Student: The target is a bacterial nucleotidyltransferase domain protein.

Target sequence: MTSQPRIPIDHAALAALCRRWHIAELSLFGSVLRDDFGPDSDVDVLIRFEPGRTPGWEIVDLGDELSALFGGRRVDIVNPRYLDKRLRERVLGSAVVQYEGSHAA

Starting minibinder: HYATREEREELVRELRRARAALKEDMRRRAREARAAGLGSGDLYEEEVALAQRMLRKLRLMLRMVVETPNQPLSMERLGEFADFIRAVRRLIQ

Modelled complex:
Amino acid sequence: MTSQPRIPIDHAALAALCRRWHIAELSLFGSVLRDDFGPDSDVDVLIRFEPGRTPGWEIVDLGDELSALFGGRRVDIVNPRYLDKRLRERVLGSAVVQYEGSHAA
Amino acid sequence: HYATREEREELVRELRRARAALKEDMRRRAREARAAGLGSGDLYEEEVALAQRMLRKLRLMLRMVVETPNQPLSMERLGEFADFIRAVRRLIQ
Repeated sequence: MTSQPRIPIDHAALAALCRRWHIAELSLFGSVLRDDFGPDSDVDVLIRFEPGRTPGWEIVDLGDELSALFGGRRVDIVNPRYLDKRLRERVLGSAVVQYEGSHAA
Repeated sequence: HYATREEREELVRELRRARAALKEDMRRRAREARAAGLGSGDLYEEEVALAQRMLRKLRLMLRMVVETPNQPLSMERLGEFADFIRAVRRLIQ
């Protein structure tokens, strides 16, 4: 059974945001998928960018845009490339994909 | 020995302040990069990745201390968290 996010998600708005930021895949993980998700919980987001399109410091603006999309909740953006090996396995095994880019043409 | 209630509460305040300061510093750097016409992720990739890892670690520390109030916090662990806060402050400067 796939865990479901404990927040409402406007997937059309999310897809538009992901295209603007050149995101290849965006997933949710952590407490947002669990029963212990509460009013003050952060939303943990796993992002893989298209090759060569990883933002610089403007990634903080992406965080703000995702926060607005997720009802003003704080958002923690994680790039899987920079997770340690043990945490990466657990995160990837539990993450639920919310956006995936279209097939390469 | 374990941290007192007062030491835990002060640690929570310090962790919150460090998290806020790091986010503010990242916003400042974003404004500076935008003003300079720099948007390449490759230019800042490792620095941004380090800042994001530090931000995530601060959030995990806060979650541990705040969301498990019945779990004792050893003085060794308190010292490790305090050391990490100092590392964040050095990064910001």

Tutor: All structures and binding outcomes here are predictions, with no measurements behind them.

Student: What does Arg29Phe + Ala30Val do to the binder?

Tutor: It is predicted to bind far worse than the starting design. Both original residues, in the binder's first helix, rest against the target's Trp57. Bulkier replacements may crowd that ring, but the variant cannot be placed reliably on the target, and neither change can be blamed alone.

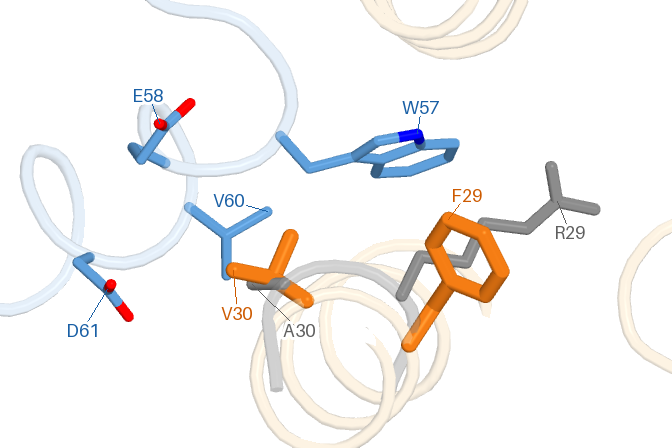
Arg29Phe + Ala30Val, with old side chains gray, new ones orange, and the target's Trp57, Glu58, Val60 and Asp61 blue. Dashes in these pictures mark polar contacts in a single prediction; the text follows the consensus of the predictions, so the two can differ.

Student: What about Arg27Glu + Gly41Ile?

Tutor: The pair is predicted to be harmless, with no gain, so it is set aside. In the first helix, Glu27 loses arginine's salt bridge to target Asp64 and only grazes Val60. In the binder's loop, position 41 moves its backbone hydrogen bond from target Thr54 to Gly56. New contacts elsewhere, including a salt bridge from binder Arg56 to target Asp44, may compensate.

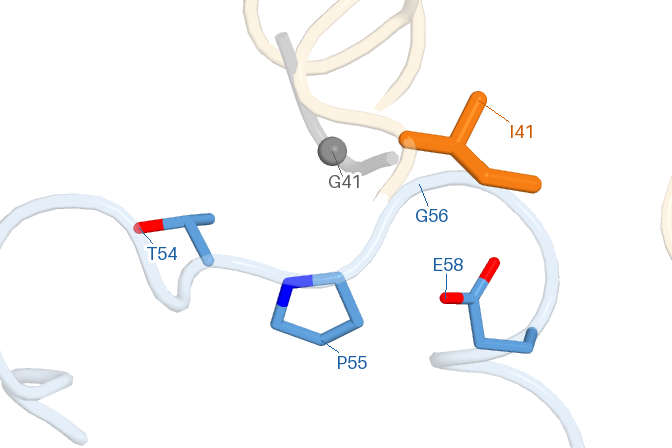
Gly41Ile beside target Thr54, Pro55, Gly56 and Glu58.

Student: And Arg27Val + Glu47Trp?

Tutor: Predicted binding is much worse. Valine cannot replace Arg27's salt bridge to target Asp64, and tryptophan adds bulk in the second helix where Glu47 meets target Trp57. Since the previous variant tolerates losing that bridge, crowding is plausible, but there is no dependable bound structure to confirm it.

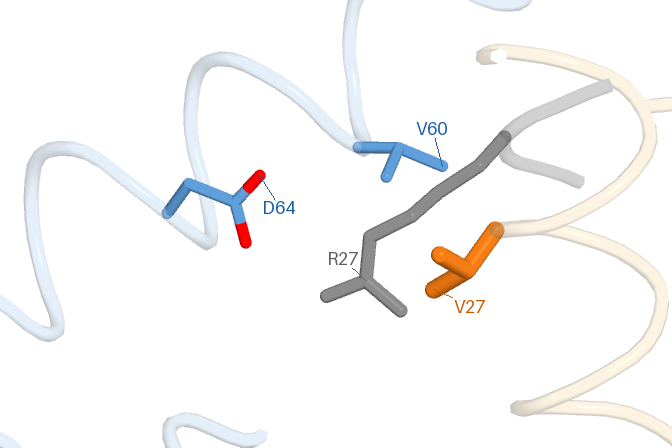
Arg27Val with target Val60 and Asp64.

Student: How does Arg29Phe + Ala49Arg fare?

Tutor: It is predicted to be very harmful. In the starting binder, Arg29 lies against target Trp57 and Ala49 against target Tyr82. The changes alter the neighbors of both rings, and the variant finds no convincing position on the target.

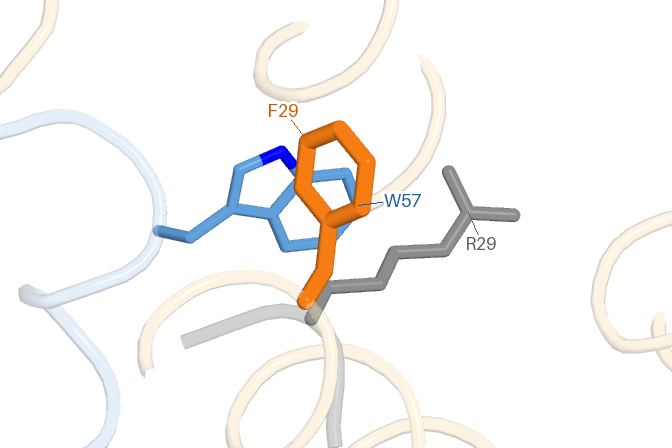
Arg29Phe next to target Trp57.

Student: What happens with Met26Phe + Arg29Gln + Ala49Gln?

Tutor: This too is predicted to bind far worse. Binder Met26 and Arg29 both cover target Trp57, while Ala49 touches target Tyr82. A rigid phenylalanine might fit less easily than flexible methionine, but the modelled complex is too uncertain to show the cause.

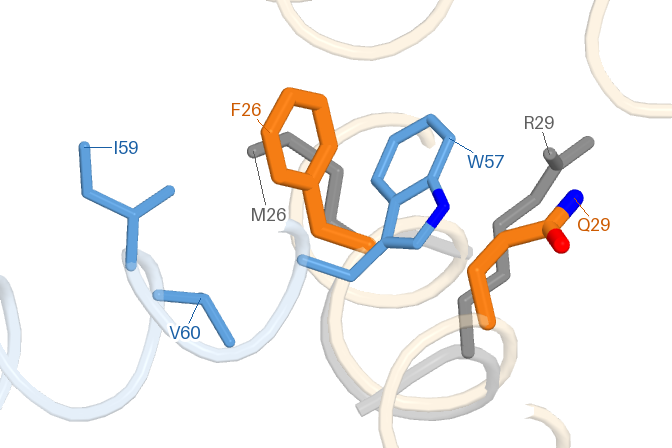
Met26Phe + Arg29Gln near target Trp57, Ile59 and Val60.

Student: And Met26Leu + Ala49Lys + Arg59Phe?

Tutor: Again the prediction is far worse binding, with no trustworthy placement. Besides altering the neighbors of target Trp57 and Tyr82, it removes the charge that pairs binder Arg59 with target Asp42 and Asp76. Every variant enlarging binder Ala49 fares badly, though always alongside other changes. The starting design remains the best design so far.

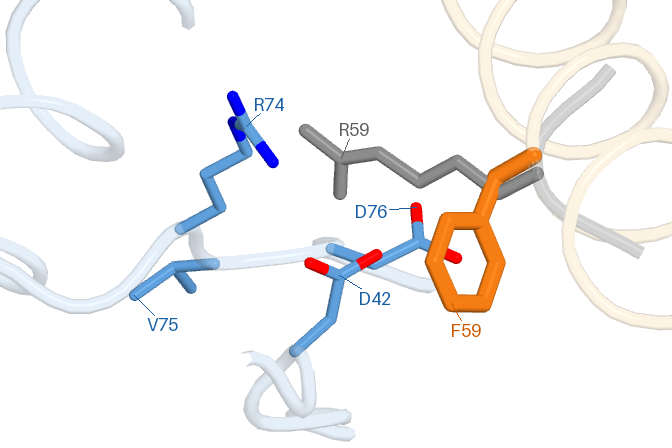
Arg59Phe, laid onto the earlier design's pose, near target Asp42, Arg74 and Asp76.

Student: What does Tyr44Met do alone?

Tutor: It is predicted to be harmless, but brings no benefit and is not kept. Methionine in this binder loop leans on target Trp57 just as tyrosine does, suggesting that the contact needs no aromatic ring.

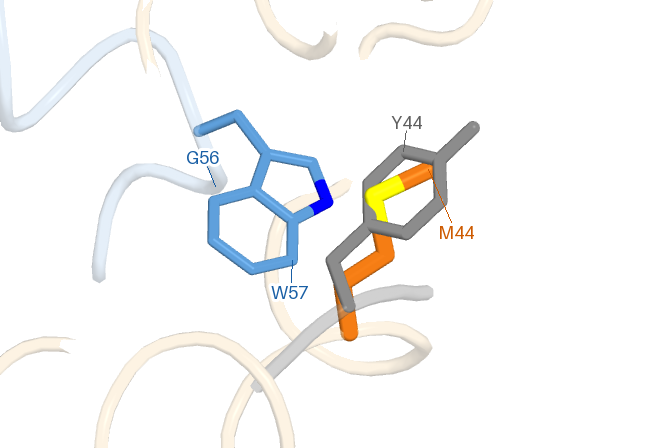
Tyr44Met beside target Gly56 and Trp57.

Student: What about Leu62Arg?

Tutor: That variant is predicted to bind better and becomes the best design so far. Leu62, in the second helix, has no lasting target contact. Arginine sits near target Arg74, a like charge, which does not explain the gain. However, binder Lys23 and Arg56 gain salt bridges to target Asp64 and Asp44, respectively, and extra positive charge may suit the target's nearby aspartates.

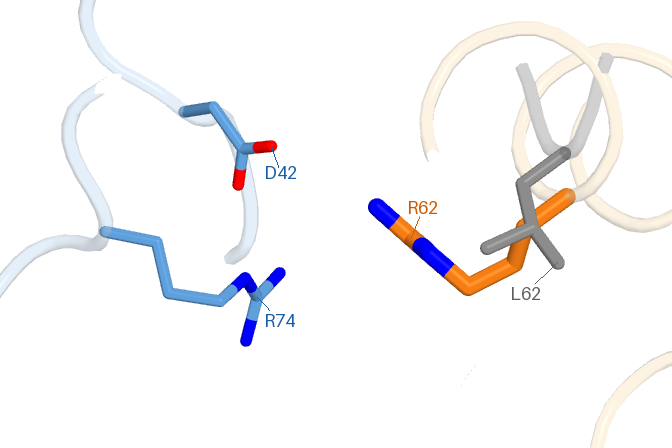
Leu62Arg with target Asp42 and Arg74.

Student: How does Arg53Phe compare with that?

Tutor: Predicted binding is about the same, so Arg53 stays. Either side chain only brushes target Tyr82 from the second helix, which may be why exchanging a charge for a ring matters so little.

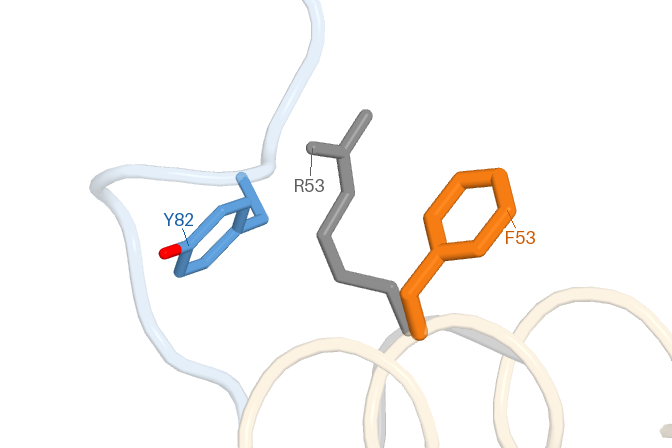
Arg53Phe near target Tyr82.

Student: And Glu47Asp + Arg53Gln?

Tutor: These are predicted to be neutral and are not carried forward. The shorter Asp47 still reaches target Trp57, and Gln53 adds a hydrogen bond to the backbone of target Tyr82. Losses elsewhere, including binder Arg34's salt bridge to target Asp61, may offset that bond.

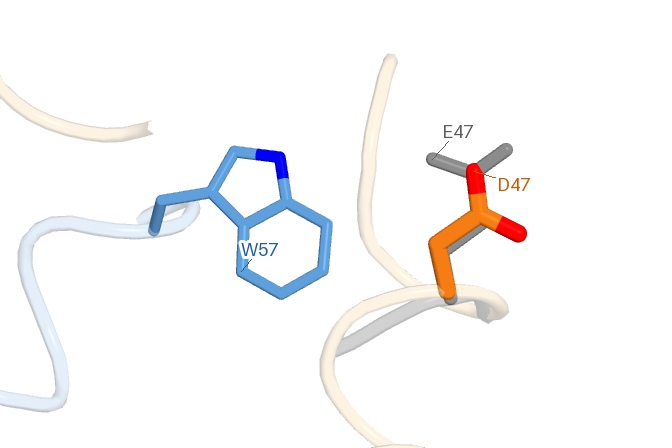
Glu47Asp beside target Trp57.

Student: What comes of Gln52Met + Arg59Ala?

Tutor: It is predicted to bind far better, and both changes join Leu62Arg in the best design so far. In the second helix, Gln52 touches target Ile59 and hydrogen-bonds to the backbone of Ile77. Met52 gives up that bond and nestles against both isoleucines, a good chemical match for a flexible, nonpolar side chain.

Ala59 loses arginine's salt bridges to target Asp42, Asp44 and Asp76, but binder Arg56 now pairs with that last aspartate. Better hydrophobic packing, with neighboring arginines covering the acids, could explain the gain, although neither change is tested alone.

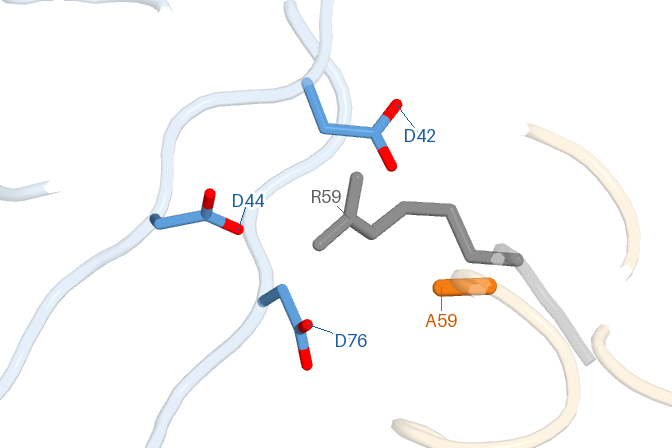
Arg59Ala with target Asp42, Asp44 and Asp76.

Student: What about Arg34Glu + Tyr44Met?

Tutor: The prediction is essentially unchanged binding, and neither is kept. Arg34, in the first helix, hardly reaches target Asp61 here, so little seems lost when glutamate makes no lasting contact. Position 44 trades target Trp57 for Thr54 and Tyr82, including a backbone hydrogen bond to the latter.

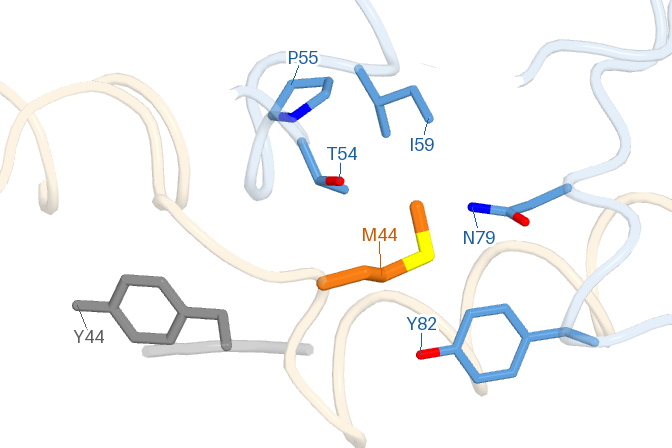
Tyr44Met, with the old binder laid onto the new pose, near target Thr54, Pro55 and Tyr82.

Student: And Ser40Lys + Arg63Gly?

Tutor: This pair is predicted to be harmful and is dropped. The loop's Ser40 rests on target Pro55, whereas lysine only skims Thr54. Gly63 loses arginine's salt bridges to target Asp42, Asp44 and Asp76, and glycine may also loosen the second helix. Those bridges are a likely cause, but the loop change could contribute.

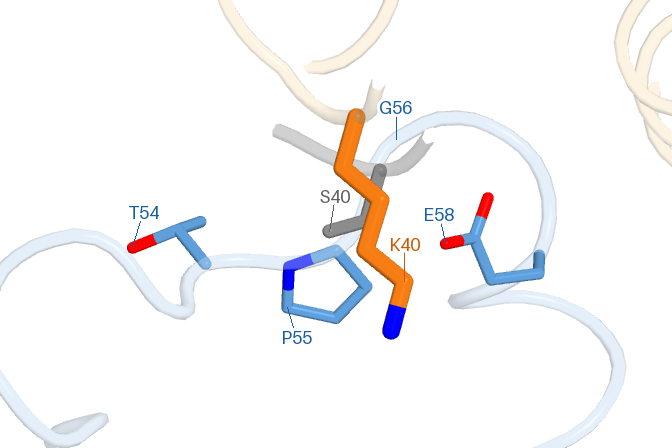
Ser40Lys near target Thr54, Pro55, Gly56 and Glu58.

Student: How does Ser40Ile + Arg56Asp do?

Tutor: It is predicted to bind much worse. Ile40 loses the contact with target Pro55. Binder Arg56 lies against target Phe29 and Val78 and pairs with Asp44 and Asp76; aspartate keeps only the Val78 contact. Placing a negative charge beside those acids probably turns attraction into repulsion.

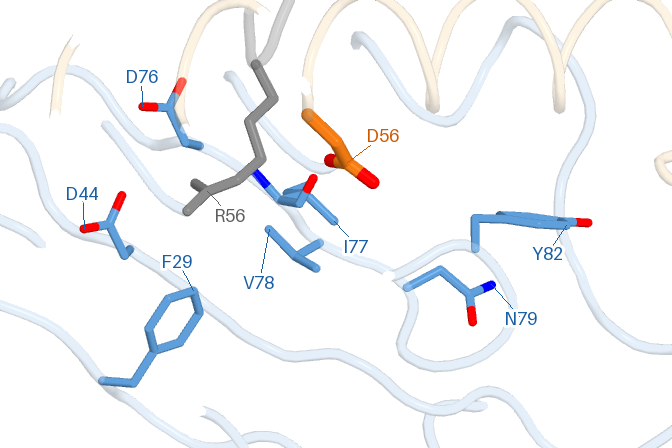
Arg56Asp among target Phe29, Asp44, Asp76 and Val78.

Student: What about Val48Tyr + Ala51His?

Tutor: Together they are predicted to be very harmful. Both second-helix positions still touch target Trp57, and Tyr48 also reaches target Ile59 and Tyr82, but binder Met52 loses target Ile77. The larger rings may disturb a close fit, so touching more residues need not help. The best design so far is unchanged.

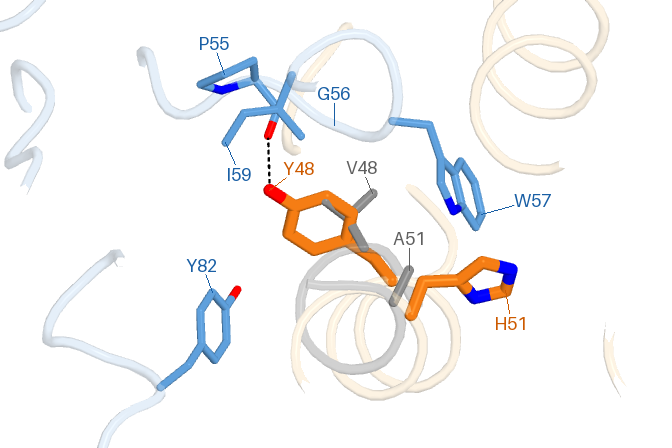
Val48Tyr + Ala51His with target Gly56, Trp57, Ile59 and Tyr82.

Student: And Asp42Glu + Leu43Phe + Tyr44Met, in the binder's loop?

Tutor: This set is predicted to be helpful, and all three enter the best design so far. Binder Asp42 and Leu43 have no stable target contacts. Now Glu42 hydrogen-bonds to the backbone of target Gly52 and, through its own backbone, to Thr54. Phe43 lies against target Arg81, and Met44 moves from target Trp57 to Thr54 and Tyr82. Binder Gly41 also gains a backbone hydrogen bond with target Arg53.

Since Tyr44Met is neutral in earlier variants, the gain probably depends on one or both of its neighbors, perhaps acting with it.

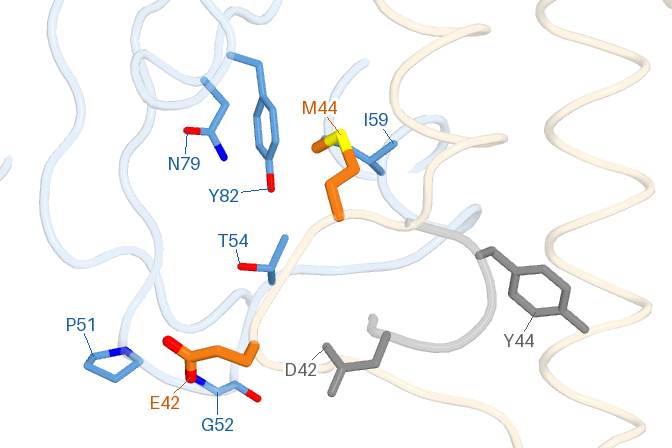
Asp42Glu + Tyr44Met, with the old binder laid onto the new pose, near target Gly52, Thr54 and Tyr82.

Student: What does Met26Leu + Phe43Trp do?

Tutor: Binding is predicted to be far worse, so both are discarded. Leu26 keeps methionine's contacts with target Trp57 and Val60. Trp43, however, loses target Arg81, and binder Ser40 and Gly41 let go of target Arg53. The larger ring may unseat the loop, though a cost from leucine cannot be excluded.

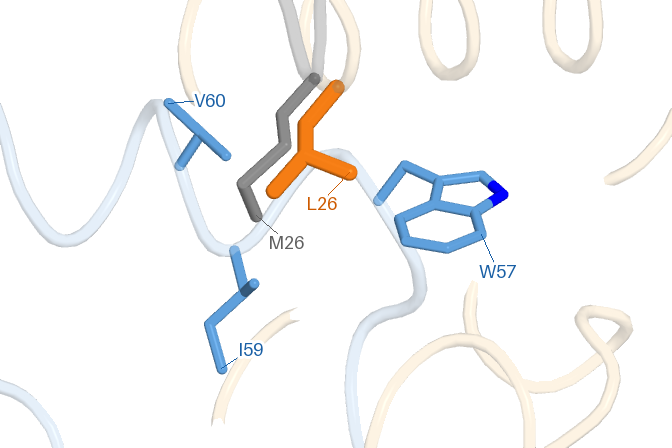
Met26Leu beside target Trp57, Ile59 and Val60.

Student: And Ala59Gly + Arg62Ala?

Tutor: That variant is predicted to bind far worse. In the best design so far, Arg62 forms salt bridges with target Asp40 and Asp42, which alanine cannot make. Position 59 has little contact either way, but glycine may destabilize the helix. Farther off, binder Gly41 loses its backbone bonds to target Arg53 and Thr54, suggesting a wider shift.

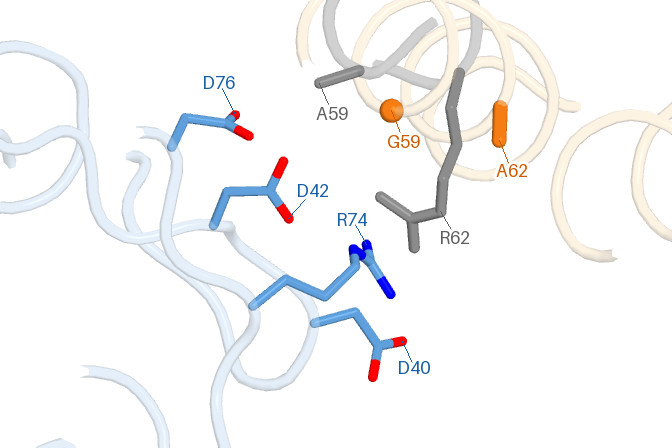
Ala59Gly + Arg62Ala with target Asp40, Asp42, Arg74 and Asp76.

Student: Where does that leave the design?

Tutor: The overall best carries Asp42Glu + Leu43Phe + Tyr44Met + Gln52Met + Arg59Ala + Leu62Arg. It is predicted to bind far better than the start, with a confidently modelled interface.

Final sequence: HYATREEREELVRELRRARAALKEDMRRRAREARAAGLGSGEFMEEEVALAMRMLRKLALMRRMVVETPNQPLSMERLGEFADFIRAVRRLIQ

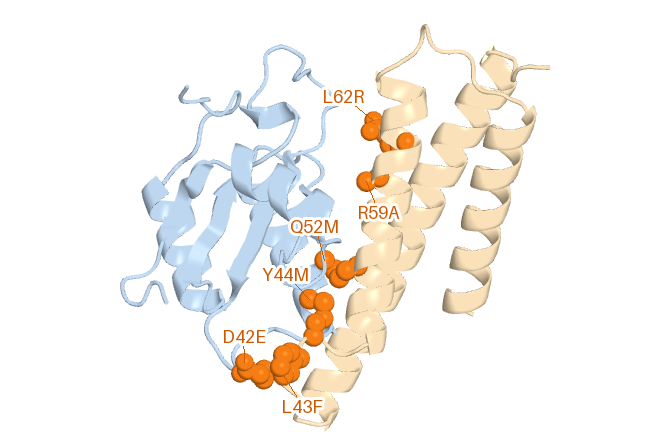
The whole final complex, with the target pale blue, the binder pale orange, and side chains that differ from the start as orange spheres.

Student: What does this target want from a binder?

Tutor: The predictions favor a close fit around target Trp57, supplied by binder Met26, Arg29, Ala30, Glu47, Val48 and Ala51. Beside it, they favor a flexible, nonpolar Met52 against target Ile59 and Ile77, in combination with a small alanine at binder position 59.

They also favor positive charges facing the target's acids. Binder Arg56, Arg62 and Arg63 cover target Asp40, Asp42, Asp44 and Asp76, while binder Lys23 and Arg27 meet target Asp64. The loop does best with backbone hydrogen bonds from Gly41 and Glu42, with Phe43 against target Arg81, and with Met44 against target Thr54 and Tyr82. Binder positions 34 and 53 appear tolerant.

The warnings come from combined changes, so each is an inference. In the binder, the predictions argue against added bulk at 30, 48, 49 and 51, aromatic rings at 26, 29 and 47, tryptophan at 43, glycine in the second helix, and removing or reversing the positive charge at 56, 62 or 63.